Reading one small binding site through changes to its binder

A phenylalanine sits on a strand of this target with two neighbouring basic residues, a lysine and an arginine, on a loop nearby. A binder here has to satisfy an aromatic ring and two positive charges at once. The target is the molybdopterin synthase sulfur carrier subunit from Bacteroidota, a small protein that carries sulfur for making the molybdenum cofactor. Everything below, structures and outcomes alike, is computed, and no experiment has tested it.

Target sequence: MEVKVIAFGKVAEITGKEFSVTASDTDTLKEQLAVQFPQLADMKFAVALNKRVTEENRVLSNNDTVALMPPYSGG

Starting binder, a 78-residue minibinder: SAADMRAIKTLGDILTNLVGDYKRALAEGDKPERIRMLMGFIEILSPMFRQRVEANGARTPDNLRLLAELDRVIRESQ

Predicted complex (target, then binder):
């Protein structure tokens, strides 16, 4: 599934502001990003799928939009 | 630019959904951890949204209304 990614904050400084990724789900997307951008492997960041923050793994569909955001610092 | 406008819309929509979820969580007495998480994201994303709105002259009525509501919910949470 090809999805559009929009990144914010420090994540965007690493990945760029906008790009596309092919992944089956949000966990796989995160793993692929960590391989392509090693700096993300040790960085916490949050994901929004289609404008809603999600902490659980979600299946991706073609033309979905994924936002990469700074983490909530609750821990 | 068109990329800047897309970023503003994306942040605005995420923040609108977060505020709605936050208000529902308070009204329904949800777990404190979830309420804290929702406000935490509101607090992280709000200054990014404000900064982009101001930098791009995107002070539309809808954006200004959202900024005012963000300020209010953050203030009330403290």
């Amino acid at each position: 599934m090809e999805v559009k990614v929009i990144a914010f904050g420090k994540v965007a400084e690493i990945t760029g502001k906008e790009f596309s990724v092919t992944a089956s789900d949000t966990d796989t997307l995160k793993e692929q990003l960590a391989v392509q951008f090693p700096q993300l492997a040790d960085m916490k960041f949050a994901v929004a799928l289609n404008k809603r923050v999600t902490e659980e793994n979600r299946v991706l569909s073609n033309n979905d939009t994924v936002a990469l955001m700074p983490p909530y610092s609750g821990g | 630019s068109a990329a800047d406008m897309r970023a503003i819309k994306t942040l605005g929509d995420i923040l609108t959904n977060l505020v709605g979820d936050y208000k529902r969580a308070l009204a329904e007495g949800d777990k404190p951890e979830r309420i804290r998480m929702l406000m935490g994201f509101i607090e992280i994303l709000s200054p990014m949204f404000r900064q982009r709105v101001e930098a791009n002259g995107a002070r539309t009525p809808d954006n200004l209304r959202l900024l005012a509501e963000l300020d209010r919910v953050i203030r009330e949470s403290q």

The phenylalanine is Phe8 and the basic pair is Lys51 and Arg52. The binder meets them with two helices. On helix 1, Thr10 and Leu11 pack on Phe8, Asp13 pairs with Lys51, and Asp21 pairs with Arg52. On helix 2, Phe41 lies against Ala46, Val53 and Tyr72, while Met48 reaches Phe8 and Pro70. Each round changes the working design, meaning the best one so far.

What happens if Leu18 on the binder's helix 1, which packs on the target's Val53, becomes tyrosine, p.Leu18Tyr?

Prediction: the variant is far inferior by the score, and the working design stays. The model finds no reliable placement for it, so Tyr18 has no contacts to read. A larger side chain with a polar hydroxyl may suit the small, nonpolar Val53 poorly.

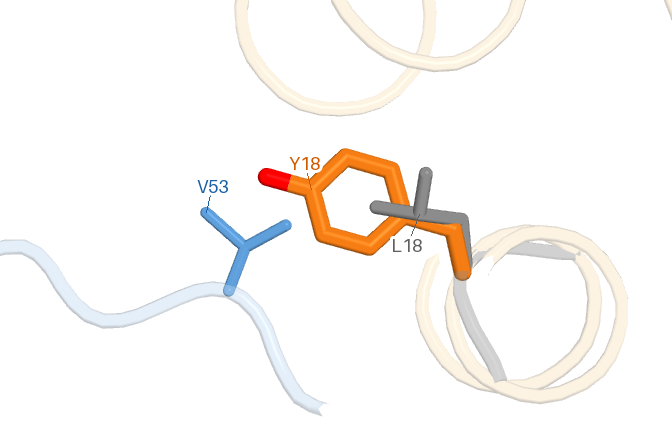
Close-up of p.Leu18Tyr near the target's Val53, with the old side chain gray, the new one orange and the target blue, the variant laid onto the earlier pose. In every panel, a dashed line is a polar contact in that particular model; the discussion ignores those that don't recur across predictions.

Asp13, also on helix 1, packs on the target's Lys51 and forms a salt bridge with it. What does tyrosine do there, as p.Asp13Tyr?

Prediction: predicted affinity decreases sharply, and the change is dropped. Again the pose is too uncertain to assign contacts. The likely cost is the negative charge, which tyrosine cannot offer to Lys51.

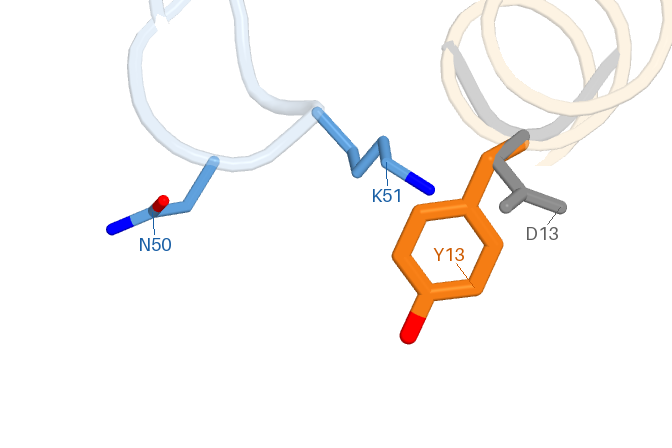
Close-up of p.Asp13Tyr beside the target's Asn50 and Lys51, the variant laid onto the earlier pose.

Two helix 1 positions change together in p.Ala7Gly/p.Asp21Leu. Ala7 makes only slight contact with the target's Phe8, and Asp21 holds a salt bridge with Arg52. How does the pair fare?

Prediction: it is predicted to impair binding badly, and the working design is kept. No dependable pose emerges for either new residue. Losing the charge opposite Arg52 may matter, but this round cannot divide the blame between the two changes.

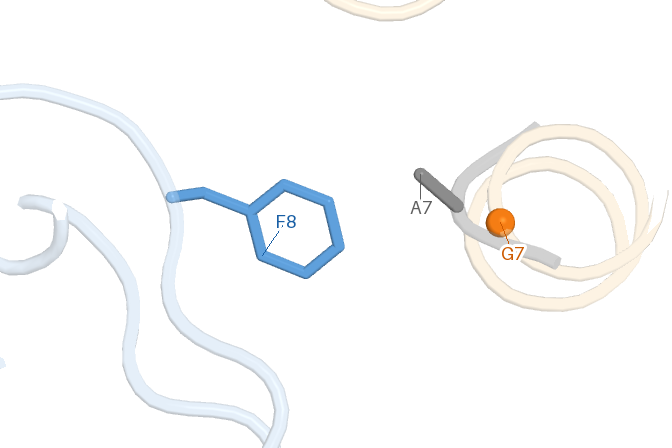
Close-up of p.Ala7Gly near the target's Phe8, the variant laid onto the earlier pose.

Can Asn17 become an acid, p.Asn17Asp? The asparagine side chain hydrogen-bonds to the backbone of the target's Lys51 and to Arg52, and also packs on Arg52.

Prediction: the variant is inferior by the score, so asparagine remains. The binder settles in a different pose, in which Asp17 packs on Phe8 and its former contacts are gone. An acid near two basic residues sounds favorable on charge alone, so the contacts do not fully explain this result.

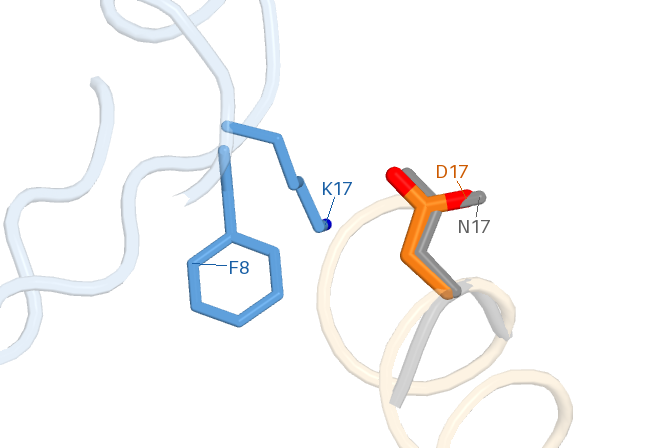
Close-up of p.Asn17Asp with the target's Phe8 and Lys17, the old binder laid onto the new pose.

What if Asp21, the salt-bridge partner of the target's Arg52, keeps a similar size but loses its charge, as p.Asp21Asn?

Prediction: predicted affinity decreases, and the aspartate stays. Asn21 makes no lasting contact with the target, and the binder's Asn17 stops packing on Arg52. With this single change, the missing negative charge is the plainest explanation.

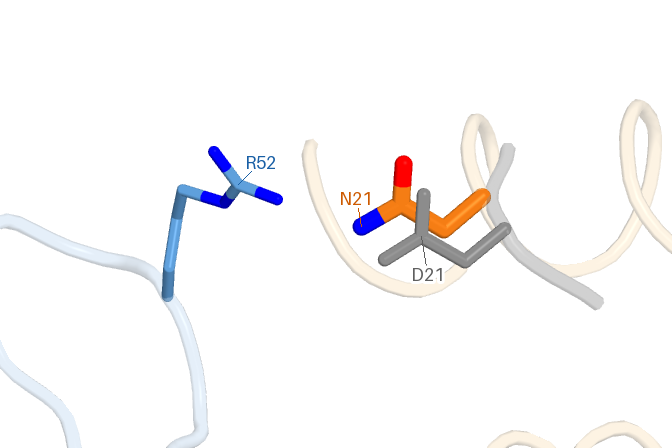
Close-up of p.Asp21Asn near the target's Arg52.

Do two conservative swaps, p.Asp13Glu/p.Leu18Ile, change much? Asp13 packs on and pairs with the target's Lys51, and Leu18 packs on Val53.

Prediction: the pair is predicted to impair binding, and it is not carried forward. Glu13 keeps both the packing and the salt bridge, and Ile18 still packs on Val53. What disappears is the contact between the binder's Ile14 and the target's Ala48. Small shifts in side-chain shape may be enough to disturb that neighbour, though which change does so is unclear.

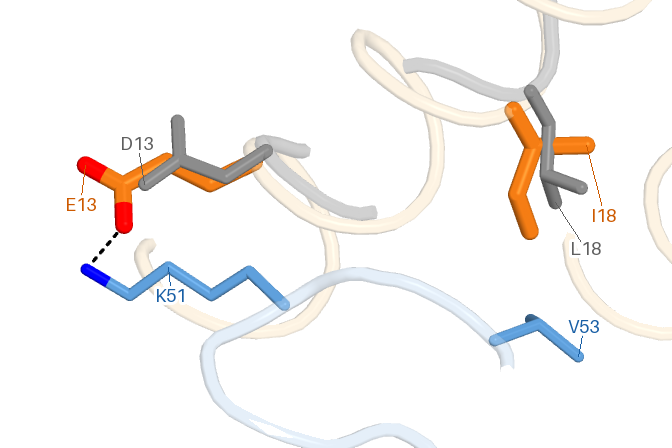
Close-up of p.Asp13Glu/p.Leu18Ile with the target's Lys51 and Val53.

Ile14 sits mid-helix and packs on the target's Ala48, Lys51 and Met69. Can proline take its place, p.Ile14Pro?

Prediction: far inferior by the score; isoleucine remains. The model cannot place the binder with confidence, so there are no new contacts to report. Proline generally disrupts the middle of a helix, which probably harms more than this one contact.

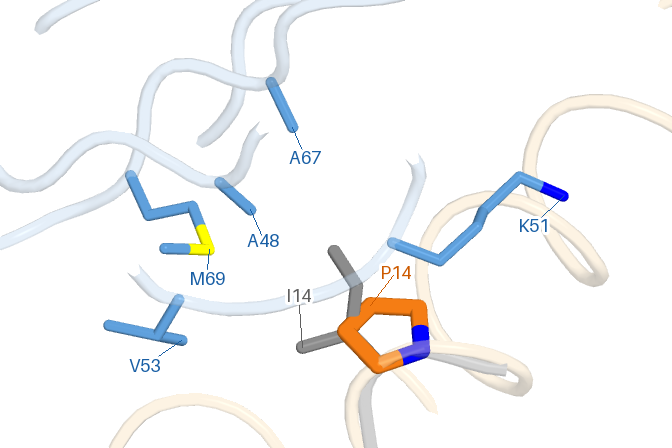
Close-up of p.Ile14Pro among the target's Ala48, Lys51, Val53, Ala67 and Met69, the variant laid onto the earlier pose.

What does reversing the charge at position 13 do, p.Asp13Arg, given that Asp13 packs on and pairs with the target's Lys51?

Prediction: predicted affinity falls steeply, and the working design is unchanged. The pose is unreliable, leaving Arg13 without assignable contacts. Arginine would put a positive charge near the positive Lys51, so repulsion is a reasonable inference.

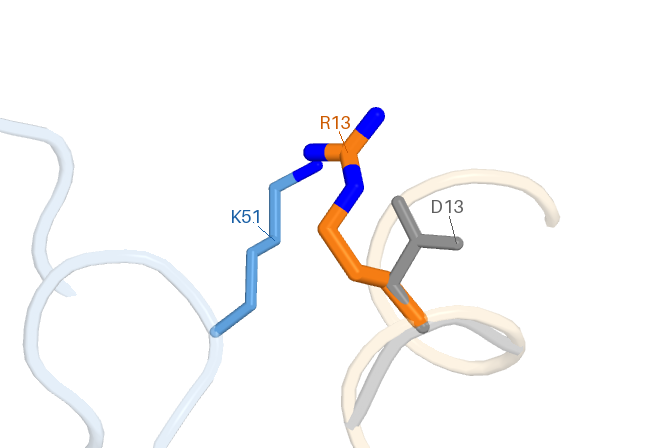
Close-up of p.Asp13Arg near the target's Lys51, the variant laid onto the earlier pose.

On helix 2, Met48 packs on the target's Phe8 and Pro70. Would an aromatic ring serve as well, p.Met48Phe?

Prediction: it is predicted to impair binding, and methionine stays. Phe48 keeps Pro70 but trades Phe8 for Gly9, while the binder's Arg6 comes close to the like-charged Lys4. The rigid ring may fit this spot less well than flexible methionine.

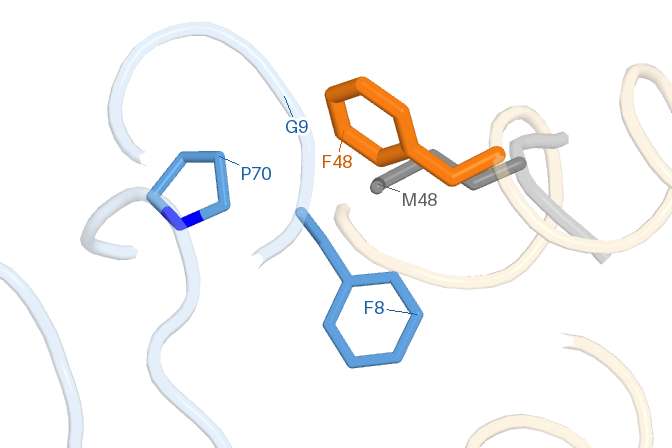
Close-up of p.Met48Phe with the target's Phe8, Gly9 and Pro70.

How does p.Arg6Asn/p.Leu18Met behave? Arg6 forms a salt bridge with the target's Glu18, and Leu18 packs on Val53.

Prediction: the double variant is inferior by the score and is set aside. Asn6 has only marginal contact with Ile6 and Glu18, whereas Met18 keeps Val53 and adds Met69. The lost charge pairing with Glu18 is a likely cost, but the changes were not tested apart.

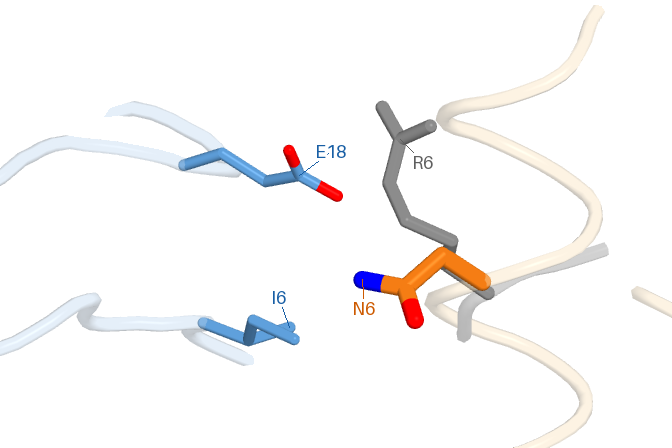
Close-up of p.Arg6Asn near the target's Ile6 and Glu18.

Can a change on helix 2 sit alongside arginine at position 13, as p.Asp13Arg/p.Leu45Ile? Asp13 packs on and pairs with the target's Lys51; Leu45 packs on Met69.

Prediction: predicted affinity decreases greatly, and neither change is kept. No trustworthy pose appears. Arg13 fared just as poorly alone, so its charge near Lys51 could account for the result, leaving the effect of Ile45 unknown.

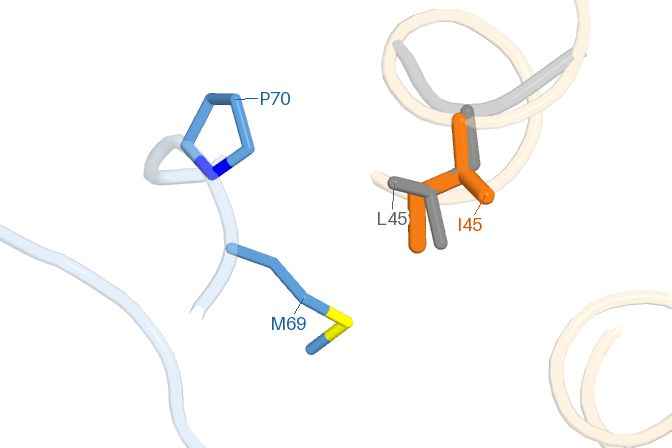
Close-up of p.Leu45Ile near the target's Met69 and Pro70, the variant laid onto the earlier pose.

The same leucine changes again in p.Thr10Ser/p.Leu45Ile. Thr10 packs on the target's Phe8 and Leu45 on Met69; what follows?

Prediction: this pair is predicted to impair binding severely, and the working design holds. Contacts cannot be assigned at either position. Serine lacks threonine's methyl group and so offers less nonpolar surface to Phe8, but the fault could lie with either change or both.

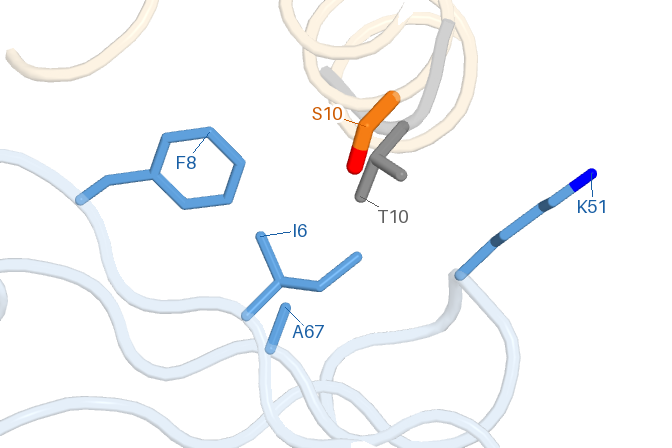
Close-up of p.Thr10Ser with the target's Ile6, Phe8, Lys51 and Ala67.

Does Ile14, packed on the target's Ala48, Lys51 and Met69, tolerate leucine, p.Ile14Leu?

Prediction: the score barely distinguishes the two, and the working design keeps isoleucine. Leu14 packs only on Lys51, and the binder's Met48 loses Phe8. Similar size and nonpolar character may explain the tolerance, although the thinner contacts alone would suggest a cost.

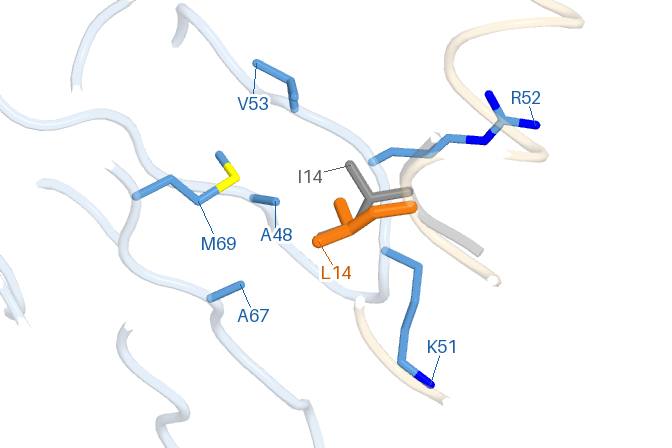
Close-up of p.Ile14Leu among the target's Ala48, Lys51, Arg52, Val53, Ala67 and Met69.

What comes of p.Ile44Thr/p.Gln51Arg on helix 2? Ile44 packs on the target's Pro70, while Gln51 has no lasting target contact.

Prediction: the pair is superior by the score and becomes the working design. Thr44 still packs on Pro70 and Arg51 touches nothing steadily, but the binder's Arg52 now packs on Phe8. That extra contact may help; the round does not show which change brings it.

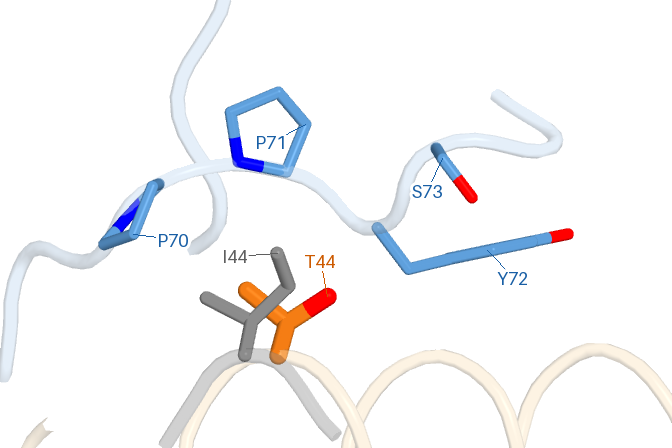
Close-up of p.Ile44Thr with the target's Pro70, Pro71, Tyr72 and Ser73.

Next come two helix 1 residues, p.Lys9Gln/p.Glu28Arg. Lys9 lies close to the like-charged Lys51 of the target, and Glu28 has no steady contact. Where does this lead?

Prediction: predicted affinity increases, and both changes are carried forward. Neither Gln9 nor Arg28 holds a target contact, but the binder's Thr10 now packs on Lys51. Removing a positive charge near Lys51 plausibly helps, though Arg28 may contribute too.

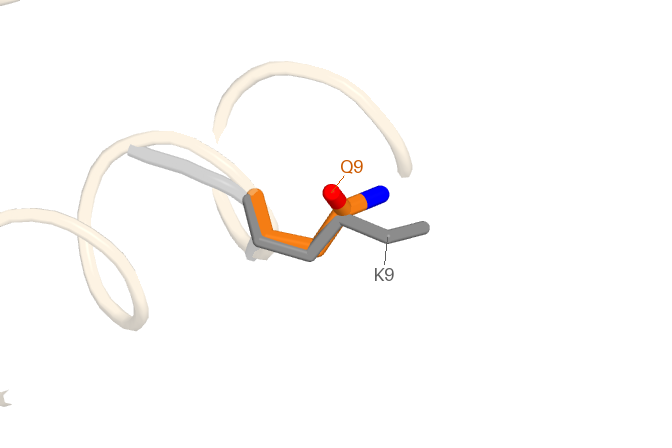
Close-up of p.Lys9Gln, where no target residue is close enough to be drawn.

Arg52 of the binder packs on the target's Phe8. What if it becomes methionine, p.Arg52Met?

Prediction: the change is predicted to improve binding, and it joins the working design. Met52 keeps the Phe8 contact. Elsewhere the binder's Asp4 gains a salt bridge with Lys17, Arg6 comes near the like-charged Lys4, and Thr10 lets go of Lys51. An uncharged, nonpolar side chain probably suits Phe8 better.

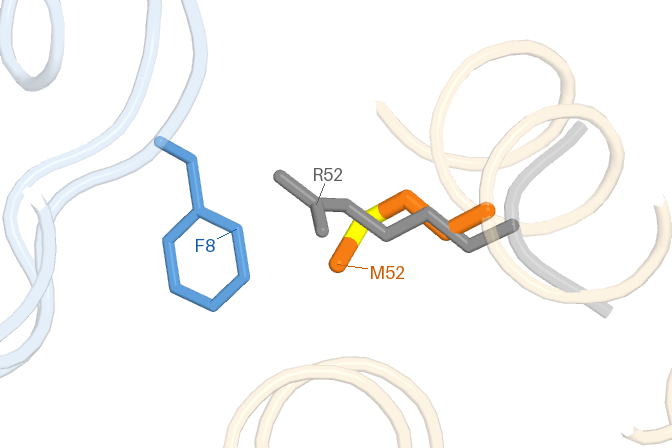
Close-up of p.Arg52Met near the target's Phe8.

How does p.Ile14Thr/p.Met37Leu do? Ile14 packs on the target's Ala48, Lys51 and Met69, and Met37 on Glu55 and Tyr72.

Prediction: far inferior by the score, so both original residues stay. Thr14 keeps only Lys51, and Leu37 has no lasting contact. Threonine's polarity may weaken the nonpolar packing, but the loss at position 37 could matter as much.

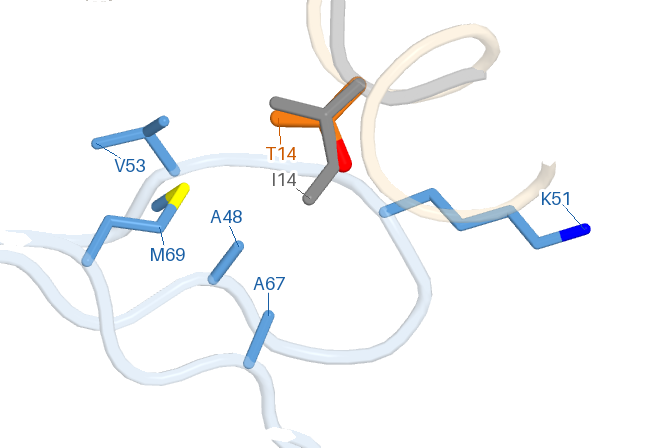
Close-up of p.Ile14Thr among the target's Ala48, Lys51, Val53, Ala67 and Met69.

Near the start of helix 1, Ala3 only grazes the target's Glu18. Does glycine matter there, p.Ala3Gly?

Prediction: predicted affinity is essentially unchanged, and alanine is retained. Gly3 has the same slight contact with Glu18. With so little touching the target on either side of the swap, a neutral result is unsurprising.

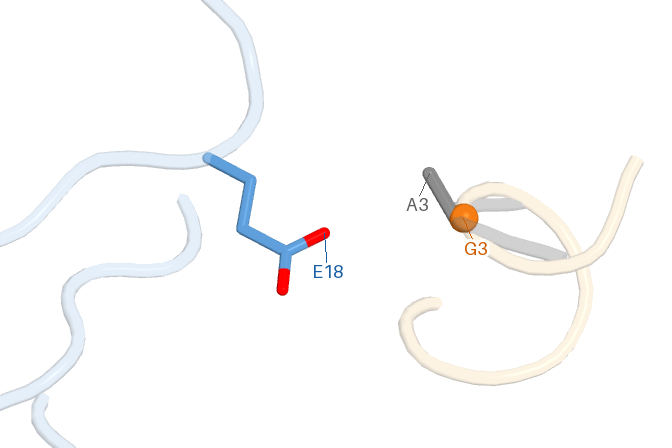
Close-up of p.Ala3Gly near the target's Glu18.

Can two nonpolar side chains be trimmed together, p.Ile14Val/p.Phe41Leu? Ile14 packs on the target's Ala48, Lys51 and Met69, and Phe41 on Ala46, Val53 and Tyr72.

Prediction: the pair is predicted to impair binding strongly and is rejected. Val14 loses Ala48, and Leu41 keeps only Val53. Less nonpolar surface, including a lost aromatic ring, is the probable reason, with the two shares unresolved.

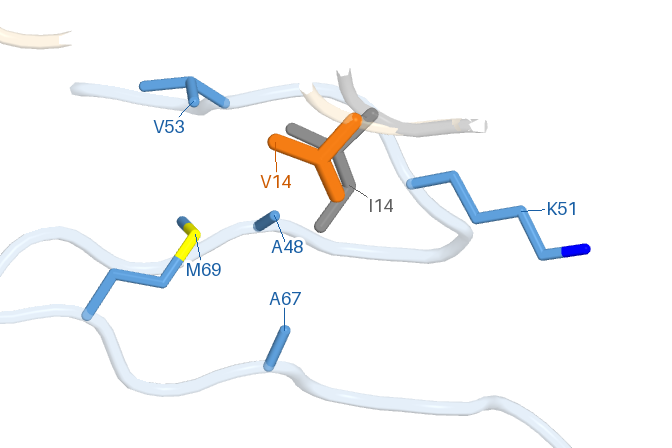
Close-up of p.Ile14Val among the target's Ala48, Lys51, Val53, Ala67 and Met69.

The best design overall is therefore the one that carries p.Lys9Gln/p.Glu28Arg/p.Ile44Thr/p.Gln51Arg/p.Arg52Met. It is far superior to the starting binder by the score, and its interface is modelled with confidence.

Final binder sequence: SAADMRAIQTLGDILTNLVGDYKRALARGDKPERIRMLMGFIETLSPMFRRMVEANGARTPDNLRLLAELDRVIRESQ

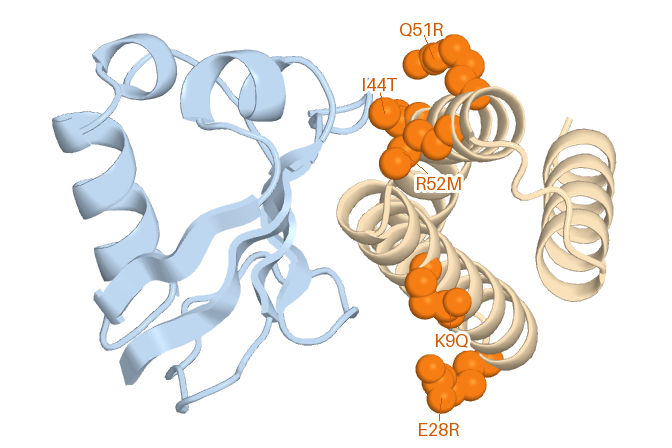
The whole final complex, target pale blue and binder pale orange, with side chains that differ from the start as orange spheres.

What does this target want from a binder? The predictions favor acids opposite its basic loop. Position 13 calls for a negative charge facing Lys51: tyrosine and arginine both fail there, while glutamate keeps the contacts but was tried only in a losing pair. Position 21 favors aspartate for Arg52, and position 17 favors asparagine over aspartate. Avoid adding positive charge near Lys51; moving from lysine to glutamine at position 9 fits that advice, though it was tested only with a partner. Arginine at position 6 suits Glu18, with similar doubt.

The nonpolar part needs well-filled contacts. Position 14 favors isoleucine or leucine and rejects proline; threonine and valine lost only in company. Leucine at 18 suits Val53, where tyrosine does badly. Phenylalanine at 41 and methionine at 37 carry broad contacts worth keeping, although neither was tested alone. Around Phe8, methionine is favored at 48 over phenylalanine and at 52 over arginine. Threonine at 44 can hold Pro70, while position 3 appears to leave room for choice.